# Fitting a minibinder to an EF-hand protein

The binder covers a largely helical surface of an EF-hand domain-containing protein from Peronosporaceae. There, a patch of aromatic and aliphatic side chains lies between groups of acidic residues.

Target sequence: MAPKKSTKAQEDGISENEVRALLIGKDGNLTRDFEAVLTRLFISFLEQPTDKSLTLEKLKDFSKICNDGKPFSDEEIKEIQTYFQCDENKGLTLKGFKDMYHTQSSAEPMETWRDMKKLGCVSLSE

Starting design, a helical minibinder of 78 residues: DDEELYEEAERLVEEDREAFEELLEELAKRPVEALRRRDPARARRIRRRLAWRFGPRSRDLLLAYVKVMNRVLEEEEQ

A model of the two together, with the target as the first chain:
């Protein structure tokens, strides 16, 4: 039976443990549904549909939505490029984007929940 | 100095797990201090930066960070 809780994912009553279960599976990896959401988001922020990484400008556009209009700082961009996979043009790859969110969701699932609401992702189980 | 604490913690994670966890408790107080000053954006930035520094190193270290941070934040909510 599909989890009934997916219809409540946007409501203030959802617990941190419920959110964590939607994002990170028991094996410690991204859930299949969350991985699909991240892939759709990544593609939606590509400058060209055939690109394989997010440009710096598109990554800043993404962060503006999540951070109330304030893009990632230069220091935060350098940290992303240090810890997560980027290509030869310093663009964040799909793997890097998924790893960035795997790290954030494992450590701070409610911040990922906030990001998903800002980005218009209404339910991770859908 | 915050950067020196982060660098010391990174060094200790491989050399002395108990000392690493003690420093991690100190680092975990930084976002709590930002919340007490009603600066949630700064708290989010600090937590994100901590996770980025320790999460990619190993799953065990990421889990230890999560345990400490959750305890400190729960105490702030009391």

All structures and shifts in binding described here are computed, not measured. Each mutant is built on and compared with the parent, the best design up to that point. Changed residues belong to the binder, and the residues they touch belong to the target.

## Ile44, Met52 and Val53

This mutant has isoleucine in place of Arg44, methionine in place of Trp52 and valine in place of Arg53, all in helix 3. Arg44 forms a salt bridge with the target's Glu111, Trp52 rests against Phe72, Glu76, Ile80, Phe84 and Met100, and Arg53 lies on Tyr83.

Predicted binding is greatly weakened relative to the parent, and no reliable complex emerges. Losing a charge pair and a broad aromatic surface together is a plausible cause.

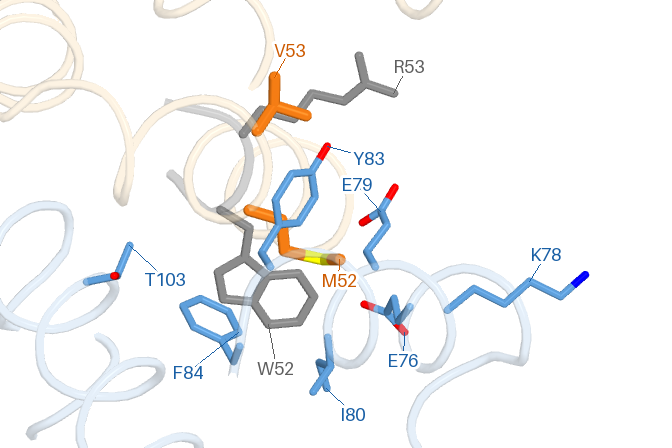
Met52 and Val53 are overlaid on the parent's pose near target Glu76, Ile80, Tyr83 and Phe84, with old side chains gray, new ones orange and target residues blue. These views use one predicted model apiece and draw its polar contacts as dashes; a bond that most other predictions lack is treated as absent in the text.

## Ile10, Glu44, Gln48 and Phe52

Isoleucine goes in place of Glu10, which grazes Tyr83, and glutamate in place of Arg44, the partner of Glu111. Glutamine replaces Arg48, which pairs with Glu76, and phenylalanine replaces Trp52 on the hydrophobic patch.

Computed affinity declines steeply, leaving the pose uncertain. Glu44 would probably repel Glu111, and phenylalanine covers less surface than tryptophan.

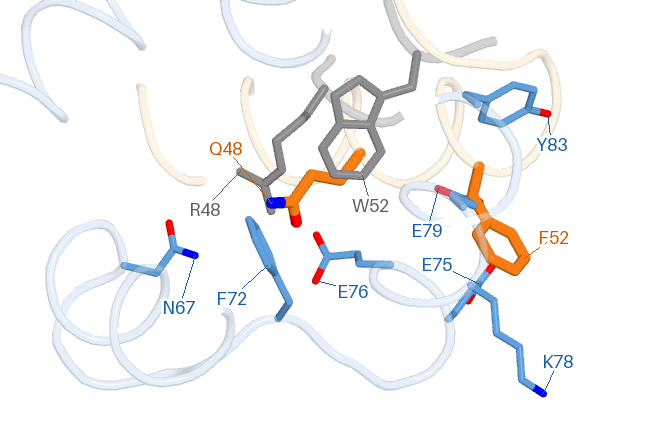
Phe52 and Gln48 are overlaid on the parent's pose near target Asn67, Phe72 and Glu76.

## Met45, Gln48, Phe53 and Gln62

Here methionine stands in place of Arg45 and glutamine in place of Arg48, both neighbors of Glu76. Phenylalanine replaces Arg53, which touches Tyr83, and glutamine replaces Leu62, which touches Ser106 from helix 4.

The prediction is a much worse binder, with no settled placement. Stripping positive charge from a helix that faces glutamates is the likely cost.

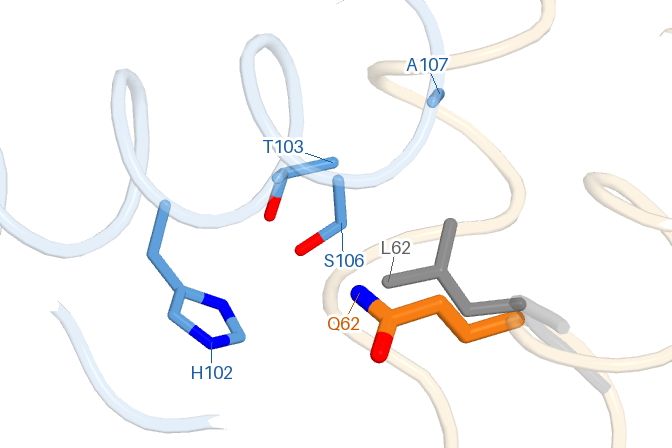
Gln62 is overlaid on the parent's pose near target His102, Thr103, Ser106 and Ala107.

## Val51, Ala56, Gln62 and Glu67

Valine goes in place of Ala51, which just reaches Thr103 and Ala107, and alanine in place of Pro56, which meets Phe84. Glutamine replaces Leu62 beside Ser106, and glutamate replaces Lys67, which has no lasting contact.

Placed in the parent, these changes shift predicted binding favorably, and this mutant becomes the parent. Val51 sits against Thr103, Ala107 and Glu108, Ala56 meets both Tyr83 and Phe84, and Gln62 only brushes the surface. The binder's Arg44 gains a hydrogen bond to Asn67 and a salt bridge to Asp115, while its Arg59 leaves Gly28. Valine may fill space that alanine leaves empty, although no single change can be credited.

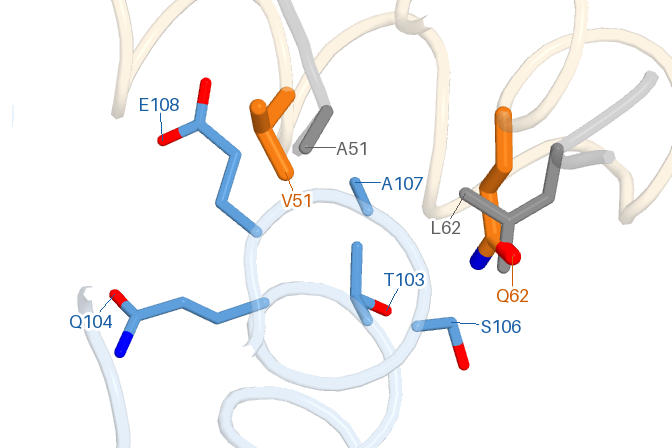
Val51 and Gln62 are shown with target Thr103, Ser106, Ala107 and Glu108.

## Glu51, Arg65 and Leu66

This mutant carries glutamate in place of Val51, arginine in place of Tyr65 and leucine in place of Val66. Val51 touches Thr103, Ala107 and Glu108, Tyr65 hydrogen-bonds to Glu108, and Val66 rests on Ala107.

With these changes, modelled binding is sharply reduced and the pose becomes unreliable. A carboxylate at position 51 would probably be poorly hydrated and too near Glu108.

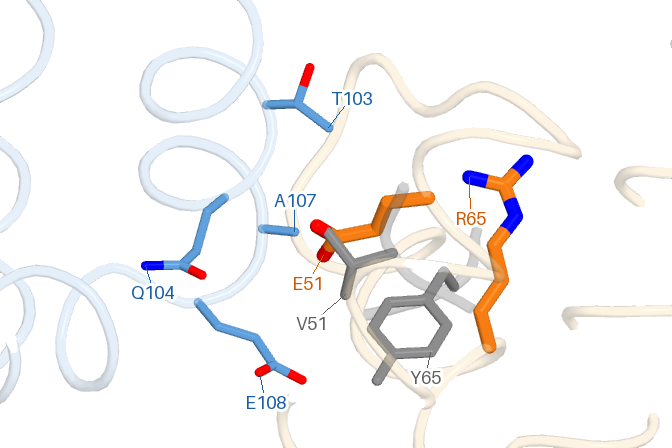
Glu51 and Arg65 are overlaid on the parent's pose near target Thr103, Ala107 and Glu108.

## Ala31, Glu41 and Leu46

Alanine goes in place of Pro31, glutamate in place of Ala41 and leucine in place of Ile46. None of the old residues touches the target consistently.

The mutant is expected to lose affinity. Glu41 reaches Lys70 but also approaches the like charge of Asp68. The binder's Arg53 gains a hydrogen bond to Tyr83, while its Arg44 loses Asn67 and Asp115. That loosening may matter, but the contacts do not reveal which change causes it.

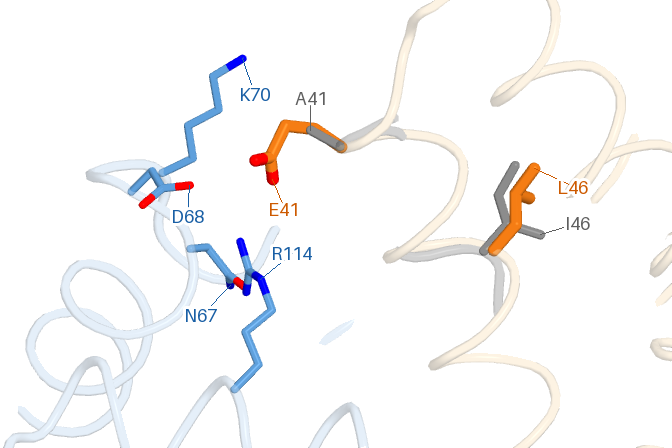
Glu41 and Leu46 are shown with target Asn67, Asp68 and Lys70.

## Ile49, Tyr53, His59 and Asn77

Isoleucine stands in place of Arg49 and tyrosine in place of Arg53, both salt-bridged to Glu79. Histidine replaces Arg59, which hydrogen-bonds to Ser106, and asparagine replaces Glu77, which grazes Lys5.

Computed binding is far weaker than the parent's, without a dependable pose. Glu79 is left without its arginine partners, which may explain the loss.

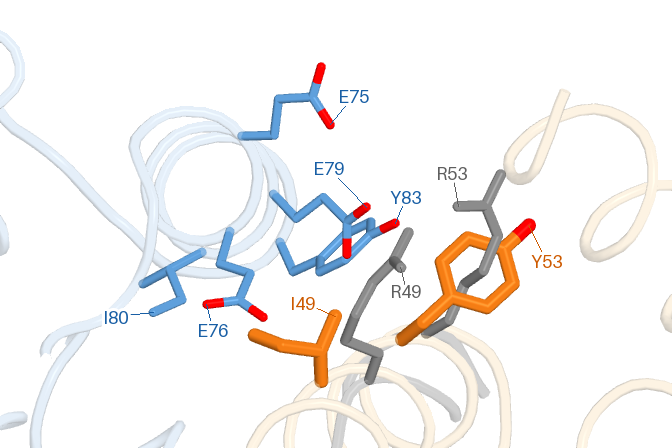
Ile49 and Tyr53 are shown with target Glu75, Glu76, Glu79 and Tyr83.

## Gln44, Ser48, Glu49 and Tyr53

The changes are glutamine in place of Arg44, serine in place of Arg48, glutamate in place of Arg49 and tyrosine in place of Arg53. Together these arginines pair with Glu111, Asp115, Glu76 and Glu79.

Predicted affinity declines severely, and the binder finds no clear position. Helix 3 presumably no longer complements the acidic surface, and Glu49 would add repulsion.

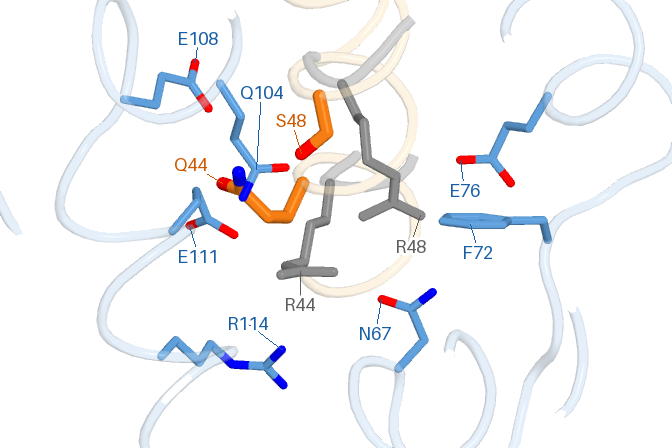
Gln44 and Ser48 are overlaid on the parent's pose near target Asn67, Glu76 and Glu111.

## Ile45, Lys48 and Asn53

Isoleucine goes in place of Arg45, lysine in place of Arg48 and asparagine in place of Arg53. Arg45 and Arg48 pair with Glu76, Arg48 also meets Asn67 and Phe72, and Arg53 pairs with Glu79.

The result is a far worse predicted binder of uncertain pose. Lysine keeps the charge but lacks arginine's flat, hydrogen-bonding guanidinium group. The other changes remove salt bridges, so lysine may not be responsible.

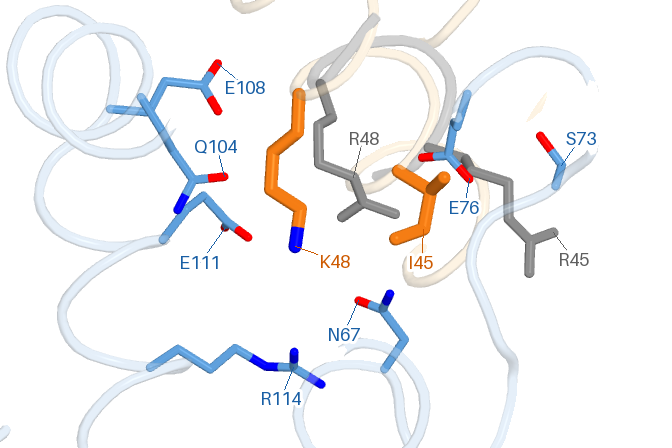
Lys48 and Ile45 are overlaid on the parent's pose near target Asn67, Ser73 and Glu76.

## Arg52, Glu59, Leu62 and Leu64

This mutant has arginine in place of Trp52 on the hydrophobic patch, and glutamate in place of Arg59, which bonds to Ser106. Leucine replaces both Gln62, lightly touching Thr103 and Ser106, and Ala64, which lacks a stable contact.

In the parent, these changes shift modelled binding very unfavorably, and no credible complex results. Burying a charge against Ile80, Phe84 and Met100 would probably be costly.

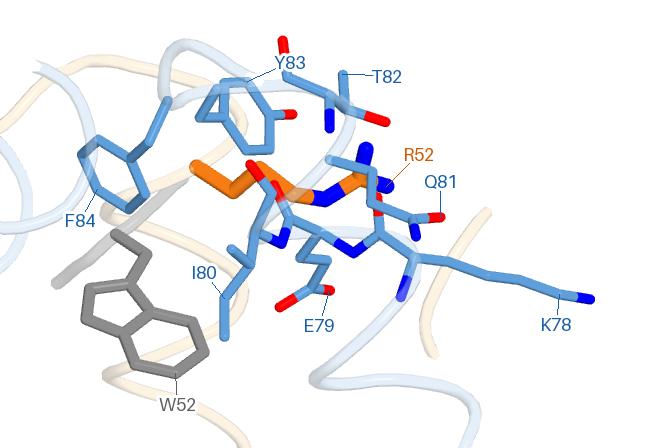
Arg52 is overlaid on the parent's pose near target Glu79, Ile80, Tyr83 and Phe84.

## Asn47, Tyr52, His53 and Phe56

Asparagine stands in place of Arg47, the partner of Glu108, and tyrosine in place of Trp52 on the hydrophobic patch. Histidine replaces Arg53, paired with Glu79, and phenylalanine replaces Ala56, beside Tyr83 and Phe84.

With these applied, binding is expected to be greatly reduced, and the pose is unresolved. Beyond the lost salt bridges, tyrosine may fit the patch poorly and Phe56 may crowd the target's rings.

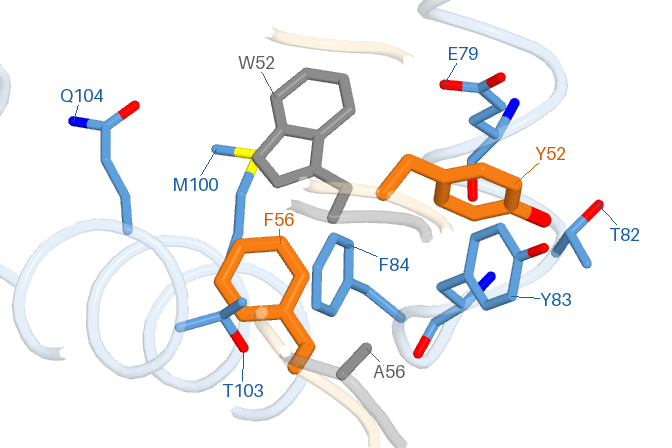
Tyr52 and Phe56 are overlaid on the parent's pose near target Tyr83, Phe84 and Met100.

## Asn44, Asn49 and Leu55

Asparagine goes in place of Arg44, paired with Glu111 and Asp115, and of Arg49, paired with Glu79. Leucine replaces Gly55, which skims Thr103.

The mutant is predicted to lose much of its affinity and has no trustworthy pose. Short, neutral asparagine is unlikely to make up for arginine, and leucine may not fit where glycine does.

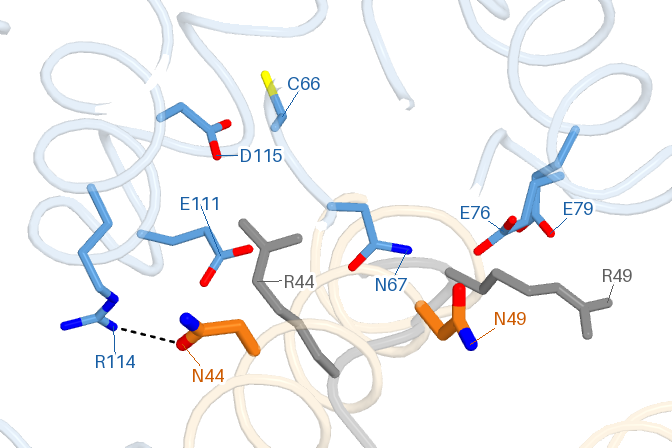
Asn44 and Asn49 are shown with target Asn67, Glu79, Glu111 and Asp115.

## Gly19, Leu46 and Gln57

Here glycine stands in place of Ala19, leucine in place of Ile46 and glutamine in place of Arg57. None of the old side chains holds a contact with the target.

Predicted binding is improved relative to the parent, and all these changes are carried forward. Gln57 now lies against Tyr83, while Gly19 and Leu46 stay out of contact. Covering more of that ring may help, despite the binder's Glu3 coming near the like charge of Glu79.

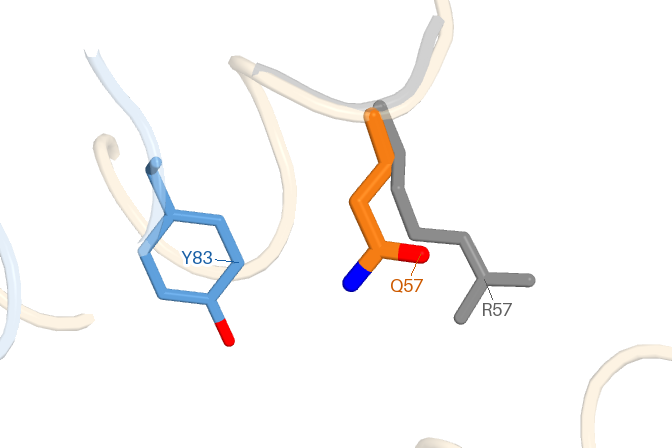
Gln57 is shown with target Tyr83.

## Phe44, Glu45, Lys48 and Met49

The changes are phenylalanine in place of Arg44, glutamate in place of Arg45, lysine in place of Arg48 and methionine in place of Arg49. Arg44 pairs with Glu111 and Asp115, Arg45 and Arg48 with Glu76, and Arg49 with Glu79.

Modelled affinity declines drastically, with no convincing pose. Only Lys48 remains positive, and Glu45 would likely repel Glu76.

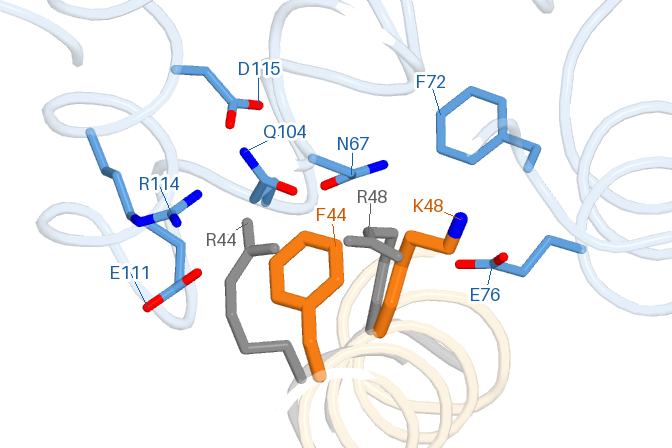
Phe44 and Lys48 are overlaid on the parent's pose near target Asn67, Glu76, Glu111 and Asp115.

## Asp44, Phe45, Trp53 and Gly56

Aspartate goes in place of Arg44, phenylalanine in place of Arg45 and tryptophan in place of Arg53, which pair with Glu111, Glu76 and Glu79 respectively. Glycine replaces Ala56 beside Tyr83 and Phe84.

The calculation gives a much worse binder and no firm placement. Aromatic bulk probably cannot substitute for salt bridges, and Asp44 would face other carboxylates.

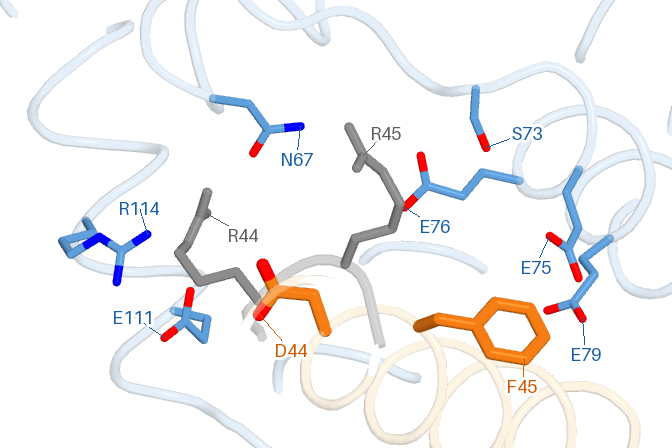
Asp44 and Phe45 are shown with target Asn67, Glu76 and Glu111.

## Phe6, Glu41, Met50 and Ala76

This mutant has phenylalanine in place of Tyr6, glutamate in place of Ala41, methionine in place of Leu50 and alanine in place of the binder's own Glu76. None of the old residues stays in contact with the target.

Introduced into the parent, the changes shift computed binding favorably, making this the new parent. Glu41 rests against Lys70, the only contact from a changed residue, and the binder's Arg49 extends to Glu75. These modest additions explain little. Glu41 and Leu46 also occur in the weaker Ala31 mutant, so their effects may depend on their companions.

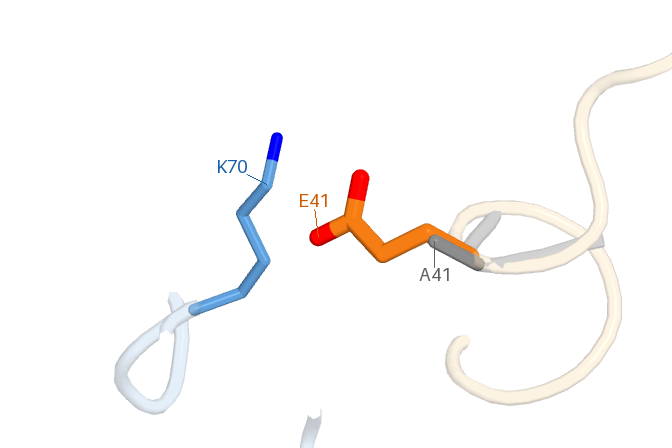
Glu41 is shown with target Lys70.

## Asp3, Ser10, Gln44 and Met73

Aspartate stands in place of Glu3, near Glu79, and serine in place of Glu10, which hydrogen-bonds to Tyr83. Glutamine replaces Arg44, bound to Asn67 and Glu111, and methionine replaces Leu73, which has no regular contact.

With these changes, predicted binding is heavily reduced. Gln44 keeps only a hydrogen bond to Glu111, Ser10 loses Tyr83, and the binder's Arg45 loses its salt bridge to Glu76. Relieving the repulsion at position 3 and pairing the binder's Glu41 with Lys70 apparently cannot compensate.

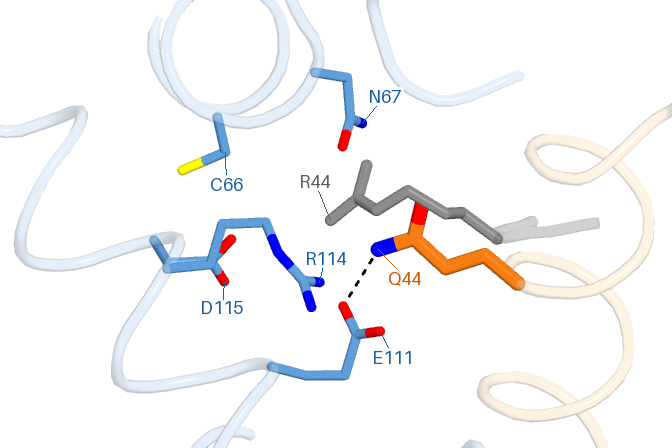
Gln44 is shown with target Asn67, Glu111, Arg114 and Asp115.

## Lys41, Leu49, Met62 and Met73

Lysine goes in place of Glu41, beside Lys70, and leucine in place of Arg49, which lies along Glu75 and Glu76 and pairs with Glu79. Methionine replaces both Gln62, touching Ser106, and the noncontacting Leu73.

The mutant is expected to lose a great deal of affinity. Lys41 hydrogen-bonds to the backbone of Asp68, Leu49 meets Phe72, Glu76 and Ile80, and Met62 meets Ala107. These gains seem not to repay the lost salt bridge to Glu79 and the lost bond from the binder's Glu10 to Tyr83.

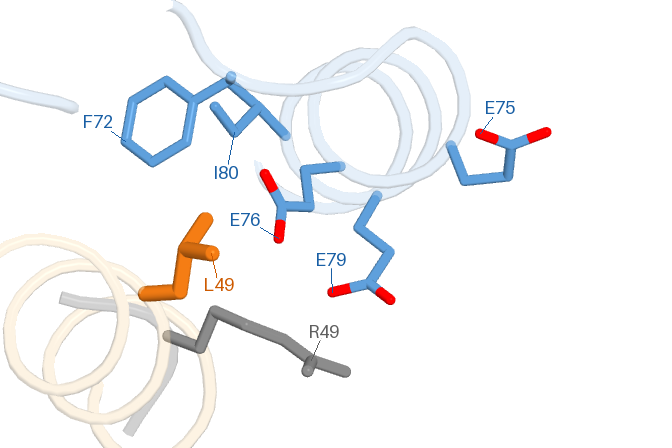
Leu49 is shown with target Phe72, Glu76, Glu79 and Ile80.

## Arg41, Ser45 and Phe73

Here arginine stands in place of Glu41, next to Lys70, and serine in place of Arg45, which pairs with Glu76. Phenylalanine replaces the noncontacting Leu73.

Predicted binding is weakened relative to the parent. Arg41 touches Asn67 and Lys70, bringing like charges together, while Ser45 offers Glu76 a hydrogen bond instead of a salt bridge. Either could contribute to the decline.

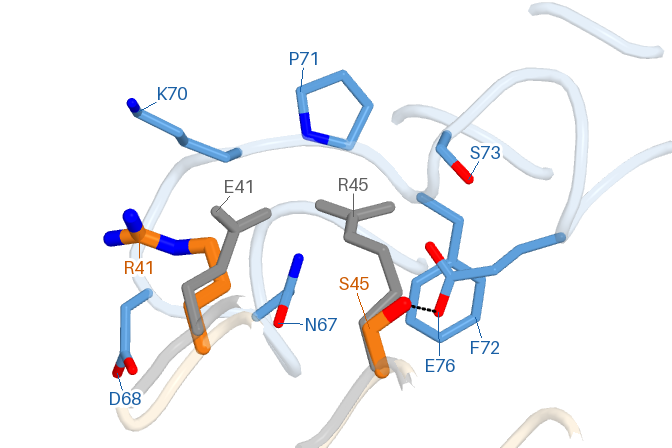
Ser45 and Arg41 are shown with target Asn67, Lys70 and Glu76.

## What this target wants from a binder

The best design is the Phe6, Glu41, Met50 and Ala76 mutant, which inherits Val51, Ala56, Gln62, Glu67, Gly19, Leu46 and Gln57. It is predicted to bind far better than the starting design, with a confidently modelled interface.

Final sequence: DDEELFEEAERLVEEDREGFEELLEELAKRPVEALRRRDPERARRLRRRMVWRFGAQSRDLQLAYVEVMNRVLEEAEQ

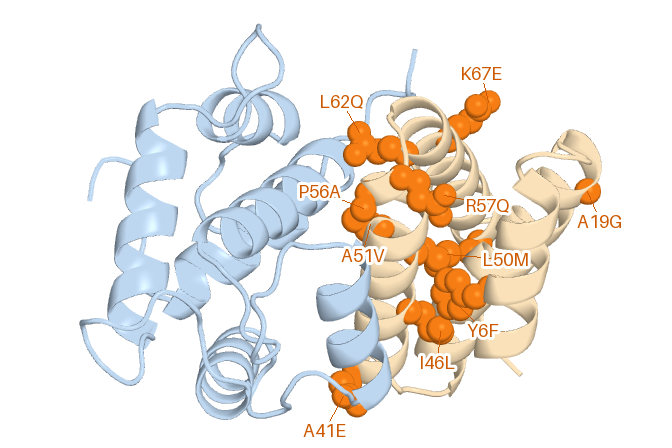
The whole final complex shows the target in pale blue, the binder in pale orange and side chains that differ from the start as orange spheres.

The predictions favor a helix 3 that combines a large aromatic side chain with a run of arginines. Trp52 covers the target's Phe72, Ile80, Phe84 and Met100. Arg44 pairs with Glu111, Arg47 with Glu108, Arg45 and Arg48 with Glu76, and Arg49 and Arg53 with Glu79. Every mutant that replaces any of these is predicted to bind worse, although each carries other changes too.

Around this core, the predictions favor compact nonpolar residues: valine at binder position 51 against Thr103 and Ala107, and alanine at 56 against Tyr83 and Phe84. The binder's Glu10 and Gln57 also meet Tyr83, its Glu41 meets Lys70, and its Gln62, Tyr65 and Val66 cover Ser106, Glu108 and Ala107 respectively.

The predictions argue against acidic residues at binder positions 44, 45, 49 and 51, against smaller or charged replacements for Trp52, and against trading the arginines' salt bridges for neutral hydrogen bonds or hydrophobic contact.